# Reshaping a nanobody interface on a beta-helix protein

The target is a right-handed parallel beta-helix repeat-containing protein from Caulobacteraceae.

Target sequence: MTDAAPITVTIDPTLADRTTYEKQGVWLPAFAMGHIQAGKTVIDGKTFTDCVIEGPAVLYATENVYFDNCNLGITANGANLLLQTVGEKVTGVIAFSNTTFVRCRFVGIGFTGHPDFMKQIAENLQIIGGGEA

Starting nanobody, numbered sequentially along the chain: QVQLVESGGGLVRTGGSLRLSCAASGSVNSYHLFKWYRQAPGLQREWIATIYGKRLARYASSVEGRFTGSRENEETVYLYLNNLEPEDTAVYYCEVSPQFSRTSYWGQGTQVTVSS

Backbone model:
Amino acid sequence: MTDAAPITVTIDPTLADRTTYEKQGVWLPAFAMGHIQAGKTVIDGKTFTDCVIEGPAVLYATENVYFDNCNLGITANGANLLLQTVGEKVTGVIAFSNTTFVRCRFVGIGFTGHPDFMKQIAENLQIIGGGEA
Amino acid sequence: QVQLVESGGGLVRTGGSLRLSCAASGSVNSYHLFKWYRQAPGLQREWIATIYGKRLARYASSVEGRFTGSRENEETVYLYLNNLEPEDTAVYYCEVSPQFSRTSYWGQGTQVTVSS
């Protein structure tokens, strides 16, 4: 007979207080959970440099979220990375504000945000294997 | 199509200050990134700052603490150059691009000369 302890996912208790992240993988669902446990539903004031941001998740880019020299994923059509809401509010997503991603690669991440943000991604995302530059 | 015009360069003594401006025309919005570069004679163009938002910027280590960037609006950014040294002498260039595109637009540059 085994003594079955609950299976738990260990979340770094300092995640909500850190502002900079470098040269590491970030599993976004766990990252978001660490912020939620600290009472924060929007991840704010972060800088990610040379990181790999891993899903599965939808990243909601709210105010002042920037992607500087980032690779958002591999797809034949950049629109495949975008999720457009039907209503005025969005739920079930991981919201960021005042955050900069520098030279980051995104794996298994969908994106949503302001219509102008969505349009810029759709028009400018580089497409491997089939698109025109 | 976007055109950029830098301005504000000039001759200044060591320890002096200047404000550079970069004004864009054409289809530029808040989701475009502005970057500042400089090029001294005979050297490669050097990245010095990226201006993300009104107060949010990132700097090369060679200028951090002395240079400050800001974005006045969708089409205009500034670069404040303080405590200038002779090695800051260069042509300063502004670049703007959509965040996810390899396409970028460059200005013609503005000369900054720092004398002893």
């Amino acid at each position: 007979m085994t003594d079955a302890a609950p299976i738990t996912v260990t979340i770094d208790p300092t995640l909500a207080d850190r502002t900079t992240y470098e040269k590491q993988g970030v599993w976004l669902p766990a990252f978001a959970m660490g912020h939620i446990q600290a009472g924060k539903t929007v991840i704010d004031g972060k800088t990610f440099t040379d990181c790999v941001i891993e899903g599965p998740a939808v990243l909601y880019a709210t105010e002042n979220v920037y992607f500087d020299n980032c690779n958002l994923g591999i797809t034949a059509n950049g629109a495949n990375l975008l999720l457009q809401t039907v209503g005025e509010k969005v739920t079930g997503v991981i919201a960021f504000s005042n955050t900069t991603f520098v030279r980051c690669r995104f794996v298994g991440i969908g994106f949503t945000g302001h219509p102008d943000f969505m349009k810029q991604i759709a028009e400018n995302l580089q497409i491997i294997g089939g698109g025109e530059a | 199509q976007v055109q950029l015009v830098e301005s504000g360069g000039g001759l200044v003594r060591t320890g002096g200050s200047l404000r550079l401006s970069c004004a864009a025309s054409g289809s530029v919005n808040s989701y475009h990134l502005f970057k500042w570069y400089r090029q001294a004679p005979g050297l490669q163009r050097e990245w010095i700052a990226t201006i993300y938002g009104k107060r949010l910027a990132r700097y090369a280590s060679s200028v951090e603490g002395r240079f400050t960037g800001s974005r006045e609006n969708e089409e205009t950014v500034y670069l404040y150059l303080n405590n200038l040294e002779p090695e800051d002498t260069a042509v300063y260039y502004c670049e703007v691009s959509p965040q996810f595109s390899r396409t970028s637009y460059w200005g013609q540059g503005t000369q900054v000369t720092v004398s002893s």

All structures and outcomes here are computed predictions, and none has been measured in the laboratory.

## 1. G53A and P98K

In the starting design, our first template, G53 in CDR2 grazes target Y66, while P98 in CDR3 rests against target Q120. The pair of replacements is predicted to be roughly neutral, so the template stays. A53 now packs against target Y66 and K98 against target N124, but new contacts need not bring a net gain.

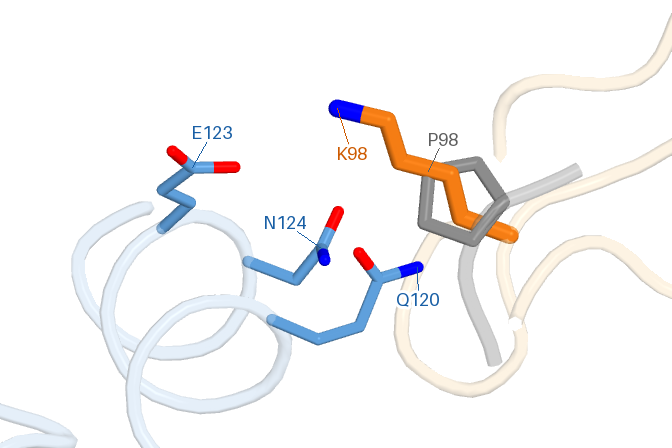
P98K near target Q120, E123 and N124, with the old side chain gray, the new one orange and target residues blue. Throughout, dashed lines are the polar contacts of just the one model drawn; the text follows the consensus of the predictions, so the two can differ.

## 2. L33F, Y52I and F100V

Binder L33 and Y52 both lie against target Y66 and D68; Y52 also hydrogen-bonds to both and touches target T100. Binder F100 sits among the target's hydrophobic F67, L72, F117 and I121.

This mutant ranks far lower and is dropped. It cannot be placed reliably on the target. Losing two aromatic rings may be responsible, though crowding at position 33 is also possible.

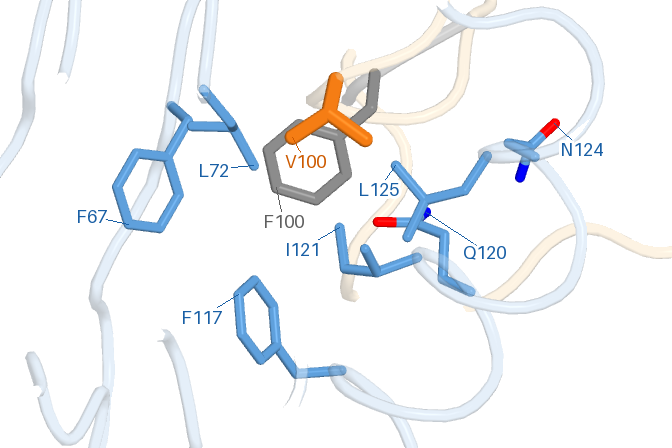
F100V, with target residues including F67, L72, F117 and I121.

## 3. Q99W and S101F

Binder Q99 touches target Y66, hydrogen-bonds to the backbone of target F67, and bonds through its own backbone to target Q120. Binder S101 just reaches target N124.

The replacements are predicted to be strongly deleterious and are discarded. No dependable binding mode emerges, perhaps because two bulky rings cannot fit beside binder F100.

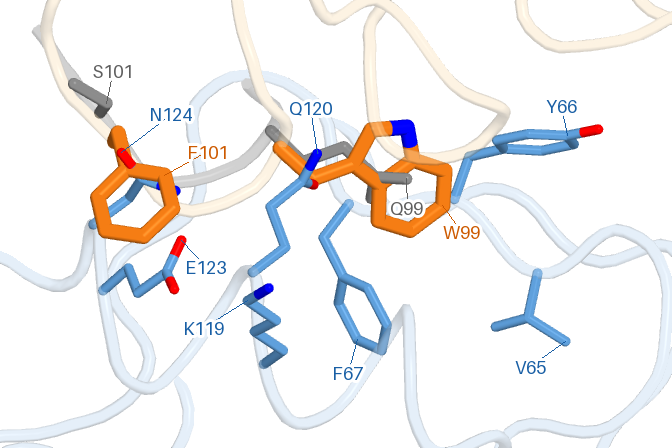
Q99W and S101F laid onto the template's pose, near target Y66, F67, Q120 and N124.

## 4. L56Q and S101A

L56 in CDR2 leans on target Y66, and S101 in CDR3 has only its glancing contact with target N124. The modelled interaction gets stronger, and this mutant becomes the template.

Q56 keeps the Y66 contact, adds target N98, and hydrogen-bonds to target T100 and the N64 backbone. An amide plausibly suits this polar patch better than leucine, whose side chain cannot form such bonds. A101 also settles against target N124, so the credit may be shared.

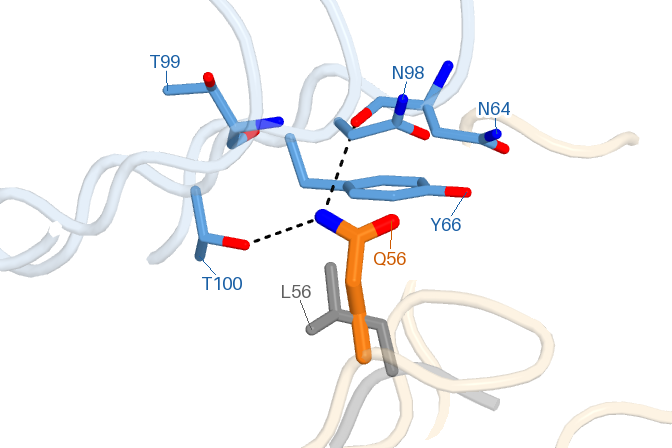
L56Q among target N64, Y66, N98 and T100.

## 5. Y31F and G53S

Y31 in CDR1 contacts target H114, D116 and F117, and its backbone bonds to target Q120. Binder G53 skims target Y66. Together the replacements are expected to enhance affinity, and both are carried forward.

F31 packs against the same residues, though without the Q120 bond, while S53 lightly touches target N64 and Y66. The backbone of binder S30 gains a bond to target Y66; binder F100 and A101 lose packing against target Q120 and N124, respectively. The tyrosine hydroxyl seems dispensable, but these mixed changes do not clearly explain the gain.

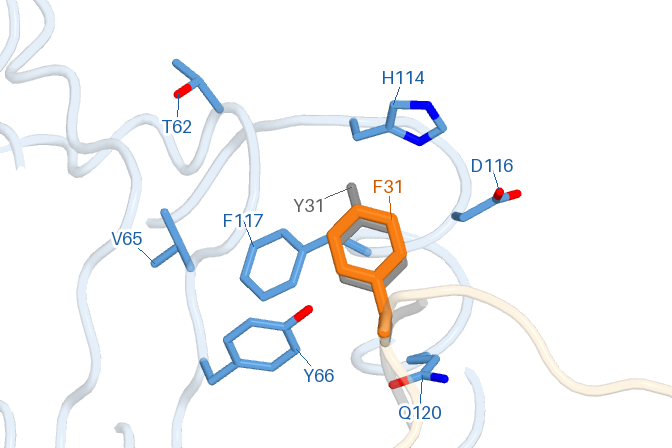
Y31F beside target H114, D116, F117 and Q120.

## 6. S30A, L33I and P98G

Binder S30 bonds through its backbone to target Y66, L33 touches target Y66 and D68, and P98 meets target Q120. The mutant ranks higher and takes over as the template.

A30 preserves the backbone bond, I33 packs only against target Y66, and G98 hardly reaches target Q120. Binder F31 regains its backbone bond to Q120. Flexible glycine may let the loops settle better, although no replacement is isolated here.

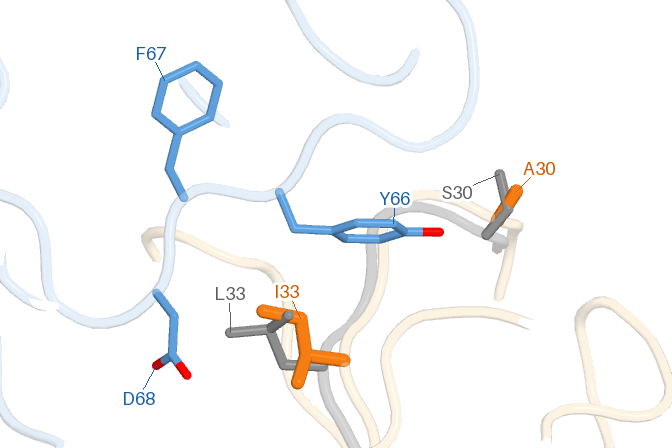
L33I and S30A near target Y66, F67 and D68.

## 7. N29Y and F31W

Binder N29 brushes target D116 and Q120, while F31 lies against target H114, D116 and F117. This mutant is expected to be a weaker binder, so the template stands.

Y29 finds no lasting partner. W31 contacts target D116 and Q120 but leaves H114 and F117, and binder positions 31 and 32 lose their hydrogen bonds to Q120. Tryptophan may be too large for the site that phenylalanine occupies.

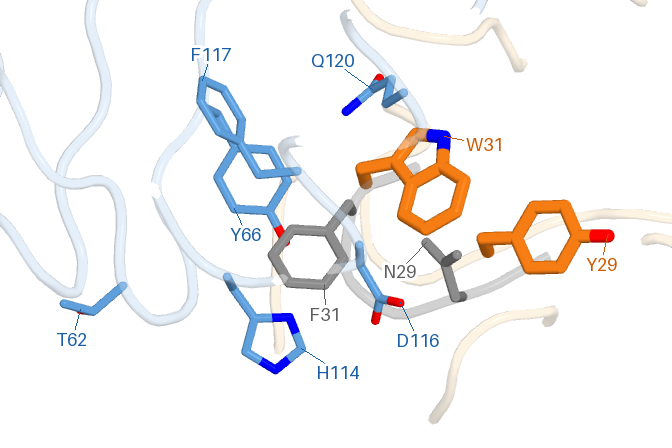
F31W and N29Y with target H114, D116, F117 and Q120.

## 8. K35I, Y52N and A101K

Binder K35, initially salt-bridged to target D68, now only grazes D68 and N69. Binder Y52 packs and hydrogen-bonds at target Y66 and D68, and A101 skims target N124 and I127.

The modelled interaction gets much weaker, and nothing is kept. With no trustworthy pose the cause is uncertain, but replacing Y52 disturbs the most extensive contacts of the three.

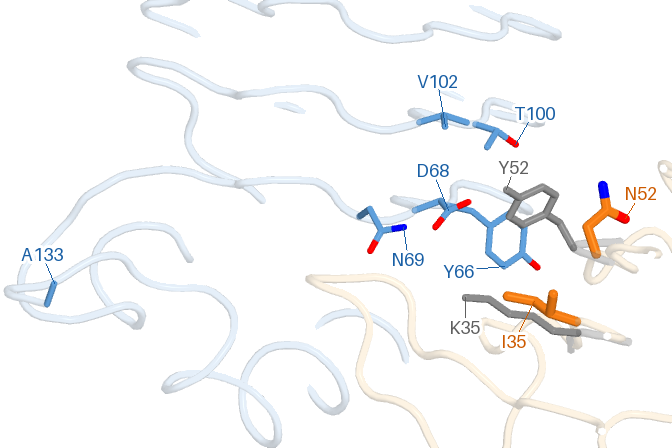
Y52N and K35I near target Y66, D68, N69 and T100.

## 9. F100W and R102E

Binder F100 nestles among target F67, L72, F117, Q120 and I121, and binder R102 rests on target I127. The pair is expected to reduce affinity and is not adopted.

W100 reaches target C70, F111 and L125 but gives up F117 and Q120. E102 merely brushes target I128, and binder F31 loses its bond to target Q120. Either the larger ring or the charge reversal could account for the decline.

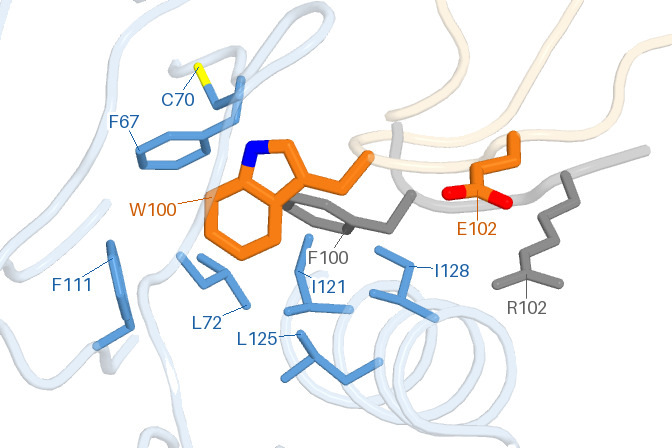
F100W and R102E with target F67, L72, F111, I121 and I128.

## 10. Y52V, Q99F and F100D

Binder Y52 and Q99 hydrogen-bond along the target strand from Y66 to D68, while F100 fills the neighboring hydrophobic site. A much weaker binder is expected, leaving the template unchanged.

The mutant has no reliable placement. Burying aspartate among nonpolar residues is probably costly, and the other replacements remove hydrogen-bonding side chains.

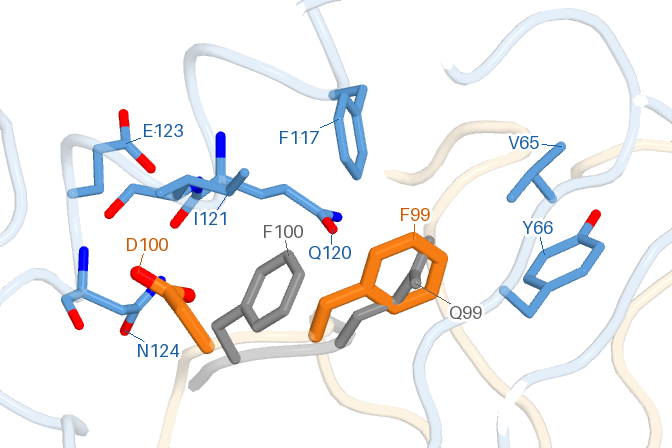
Q99F and F100D laid onto the template's pose, near target Y66, F117, Q120 and I121.

## 11. Q56R and A101G

Binder Q56 bonds to the backbone of target N64 and contacts target Y66, N98 and T100. Binder A101 lightly touches target N124 and I127. These replacements are predicted to be deleterious and are set aside.

R56 hydrogen-bonds to target T47, T100 and the N98 backbone, but abandons N64 and Y66. G101 grazes target N124, and binder H32 loses its bond to target Q120. Arginine may overreach the site that glutamine fits, or glycine may loosen CDR3.

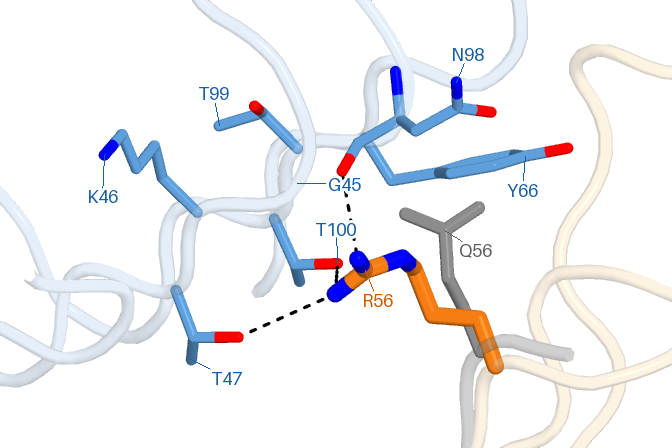
Q56R among target T47, Y66, N98, T99 and T100.

## 12. Q56I, Q99I and A101I

Binder Q56 and Q99 bond to the target backbone at N64 and F67, respectively, while A101 sits loosely by target N124 and I127. The mutant ranks far below the template, which is retained.

The pose shifts. I56 has no stable contact, I99 meets target F117, Q120 and I121, and I101 moves onto target Y66 and D68. Both I99 and I101 form backbone bonds with target F67, but binder A30 and Y52 lose their hydrogen bonds to that strand. The new arrangement apparently cannot repay those losses.

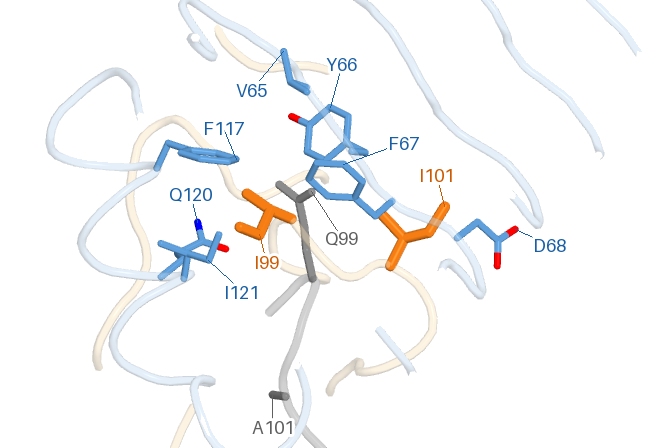
Q99I and A101I with target Y66, F67, D68, F117 and Q120.

## 13. S53I and F100Y

Binder S53 lies against target Y66, and F100 occupies the site around target F67 and I121. Affinity is expected to fall sharply, so neither replacement is kept.

I53 only skims target N64 and Y66, while Y100 contacts target N71, L72, L125 and I128. Binder K54 and R55 gain contacts, but Y52 and Q56 lose their bonds to target Y66 and N64, respectively. The added hydroxyl may be poorly tolerated in the nonpolar site, though I53 could also disturb CDR2.

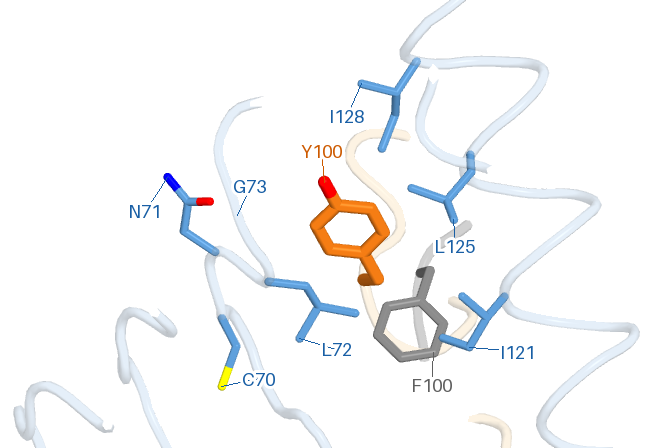
F100Y near target N71, L72, L125 and I128.

## 14. Y52L and F100Y

Binder Y52 engages target Y66, D68 and T100, and F100 spans target F67, L72, F117, Q120 and I121. This combination is predicted to be highly deleterious, and the template remains.

L52 retains the backbone bond and packs against target Y66 and T100, but loses D68. Y100 packs only against target C70 and L72. Tyrosine again leaves phenylalanine's site, suggesting that a hydroxyl is unwelcome at position 100, whereas at 52 it has an acidic partner.

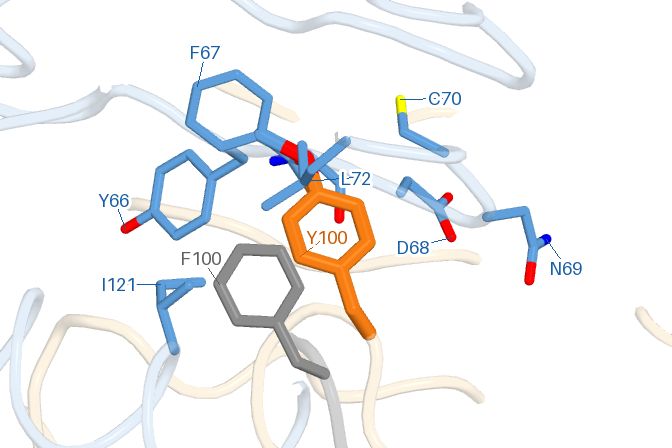
F100Y with target F67, C70, L72 and I121.

## 15. Y52S, Q56S and F100I

Binder Y52 and Q56 both cover target Y66 and T100, while F100 holds its hydrophobic contacts around target I121. The modelled interaction becomes far weaker, and the mutant is discarded. No convincing pose is found; shrinking three interface side chains probably removes too much contact surface.

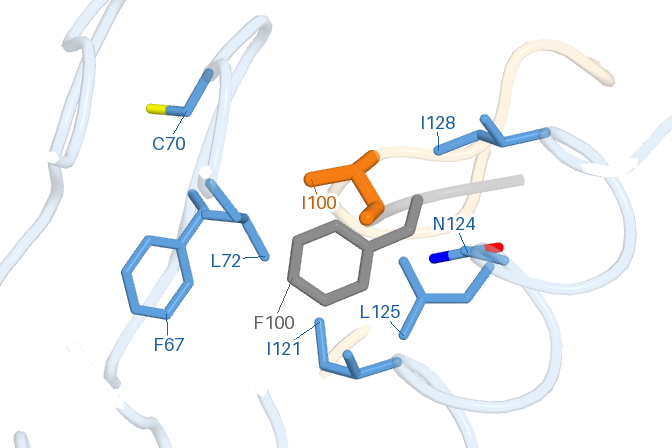
F100I with target F67, L72, I121 and L125.

## What this target wants from a binder

Mutant 6 is the best design overall and ranks far higher than the start, with a confidently predicted interface. It carries S30A, Y31F, L33I, G53S, L56Q, P98G and S101A.

Final sequence: QVQLVESGGGLVRTGGSLRLSCAASGSVNAFHIFKWYRQAPGLQREWIATIYSKRQARYASSVEGRFTGSRENEETVYLYLNNLEPEDTAVYYCEVSGQFARTSYWGQGTQVTVSS

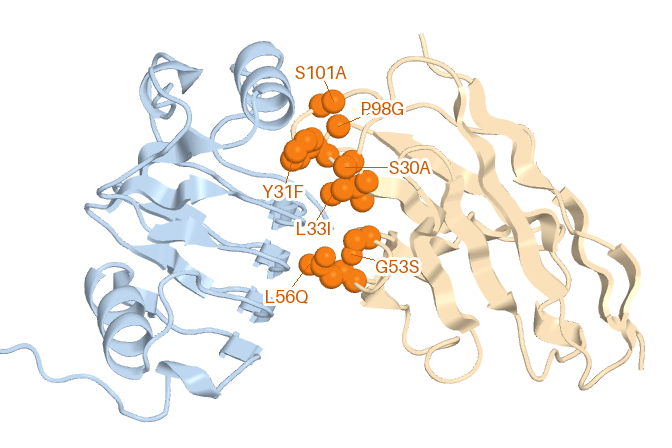
The final complex, with the target pale blue, the binder pale orange and side chains that differ from the start as orange spheres.

The predictions favor a binder that grips the target strand from Y66 to D68 and the nearby helix bearing F117, Q120 and I121. Binder Y52 supplies a ring and a hydrogen bond to target D68, which also forms a salt bridge with binder R58. Binder Q99 offers an amide to the target backbone, and F100 provides a nonpolar ring. Every mutant altering position 52, 99 or 100 ranks lower, although each carries other replacements too.

Around this core, the models favor phenylalanine at binder position 31, glutamine at 56, isoleucine at 33, and small residues at 30, 53, 98 and 101. They disfavor combinations that put tryptophan at 31 or 100, polar or smaller side chains at 100, or hydrophobic ones at 99, and those that trade established hydrogen bonds for contacts farther afield.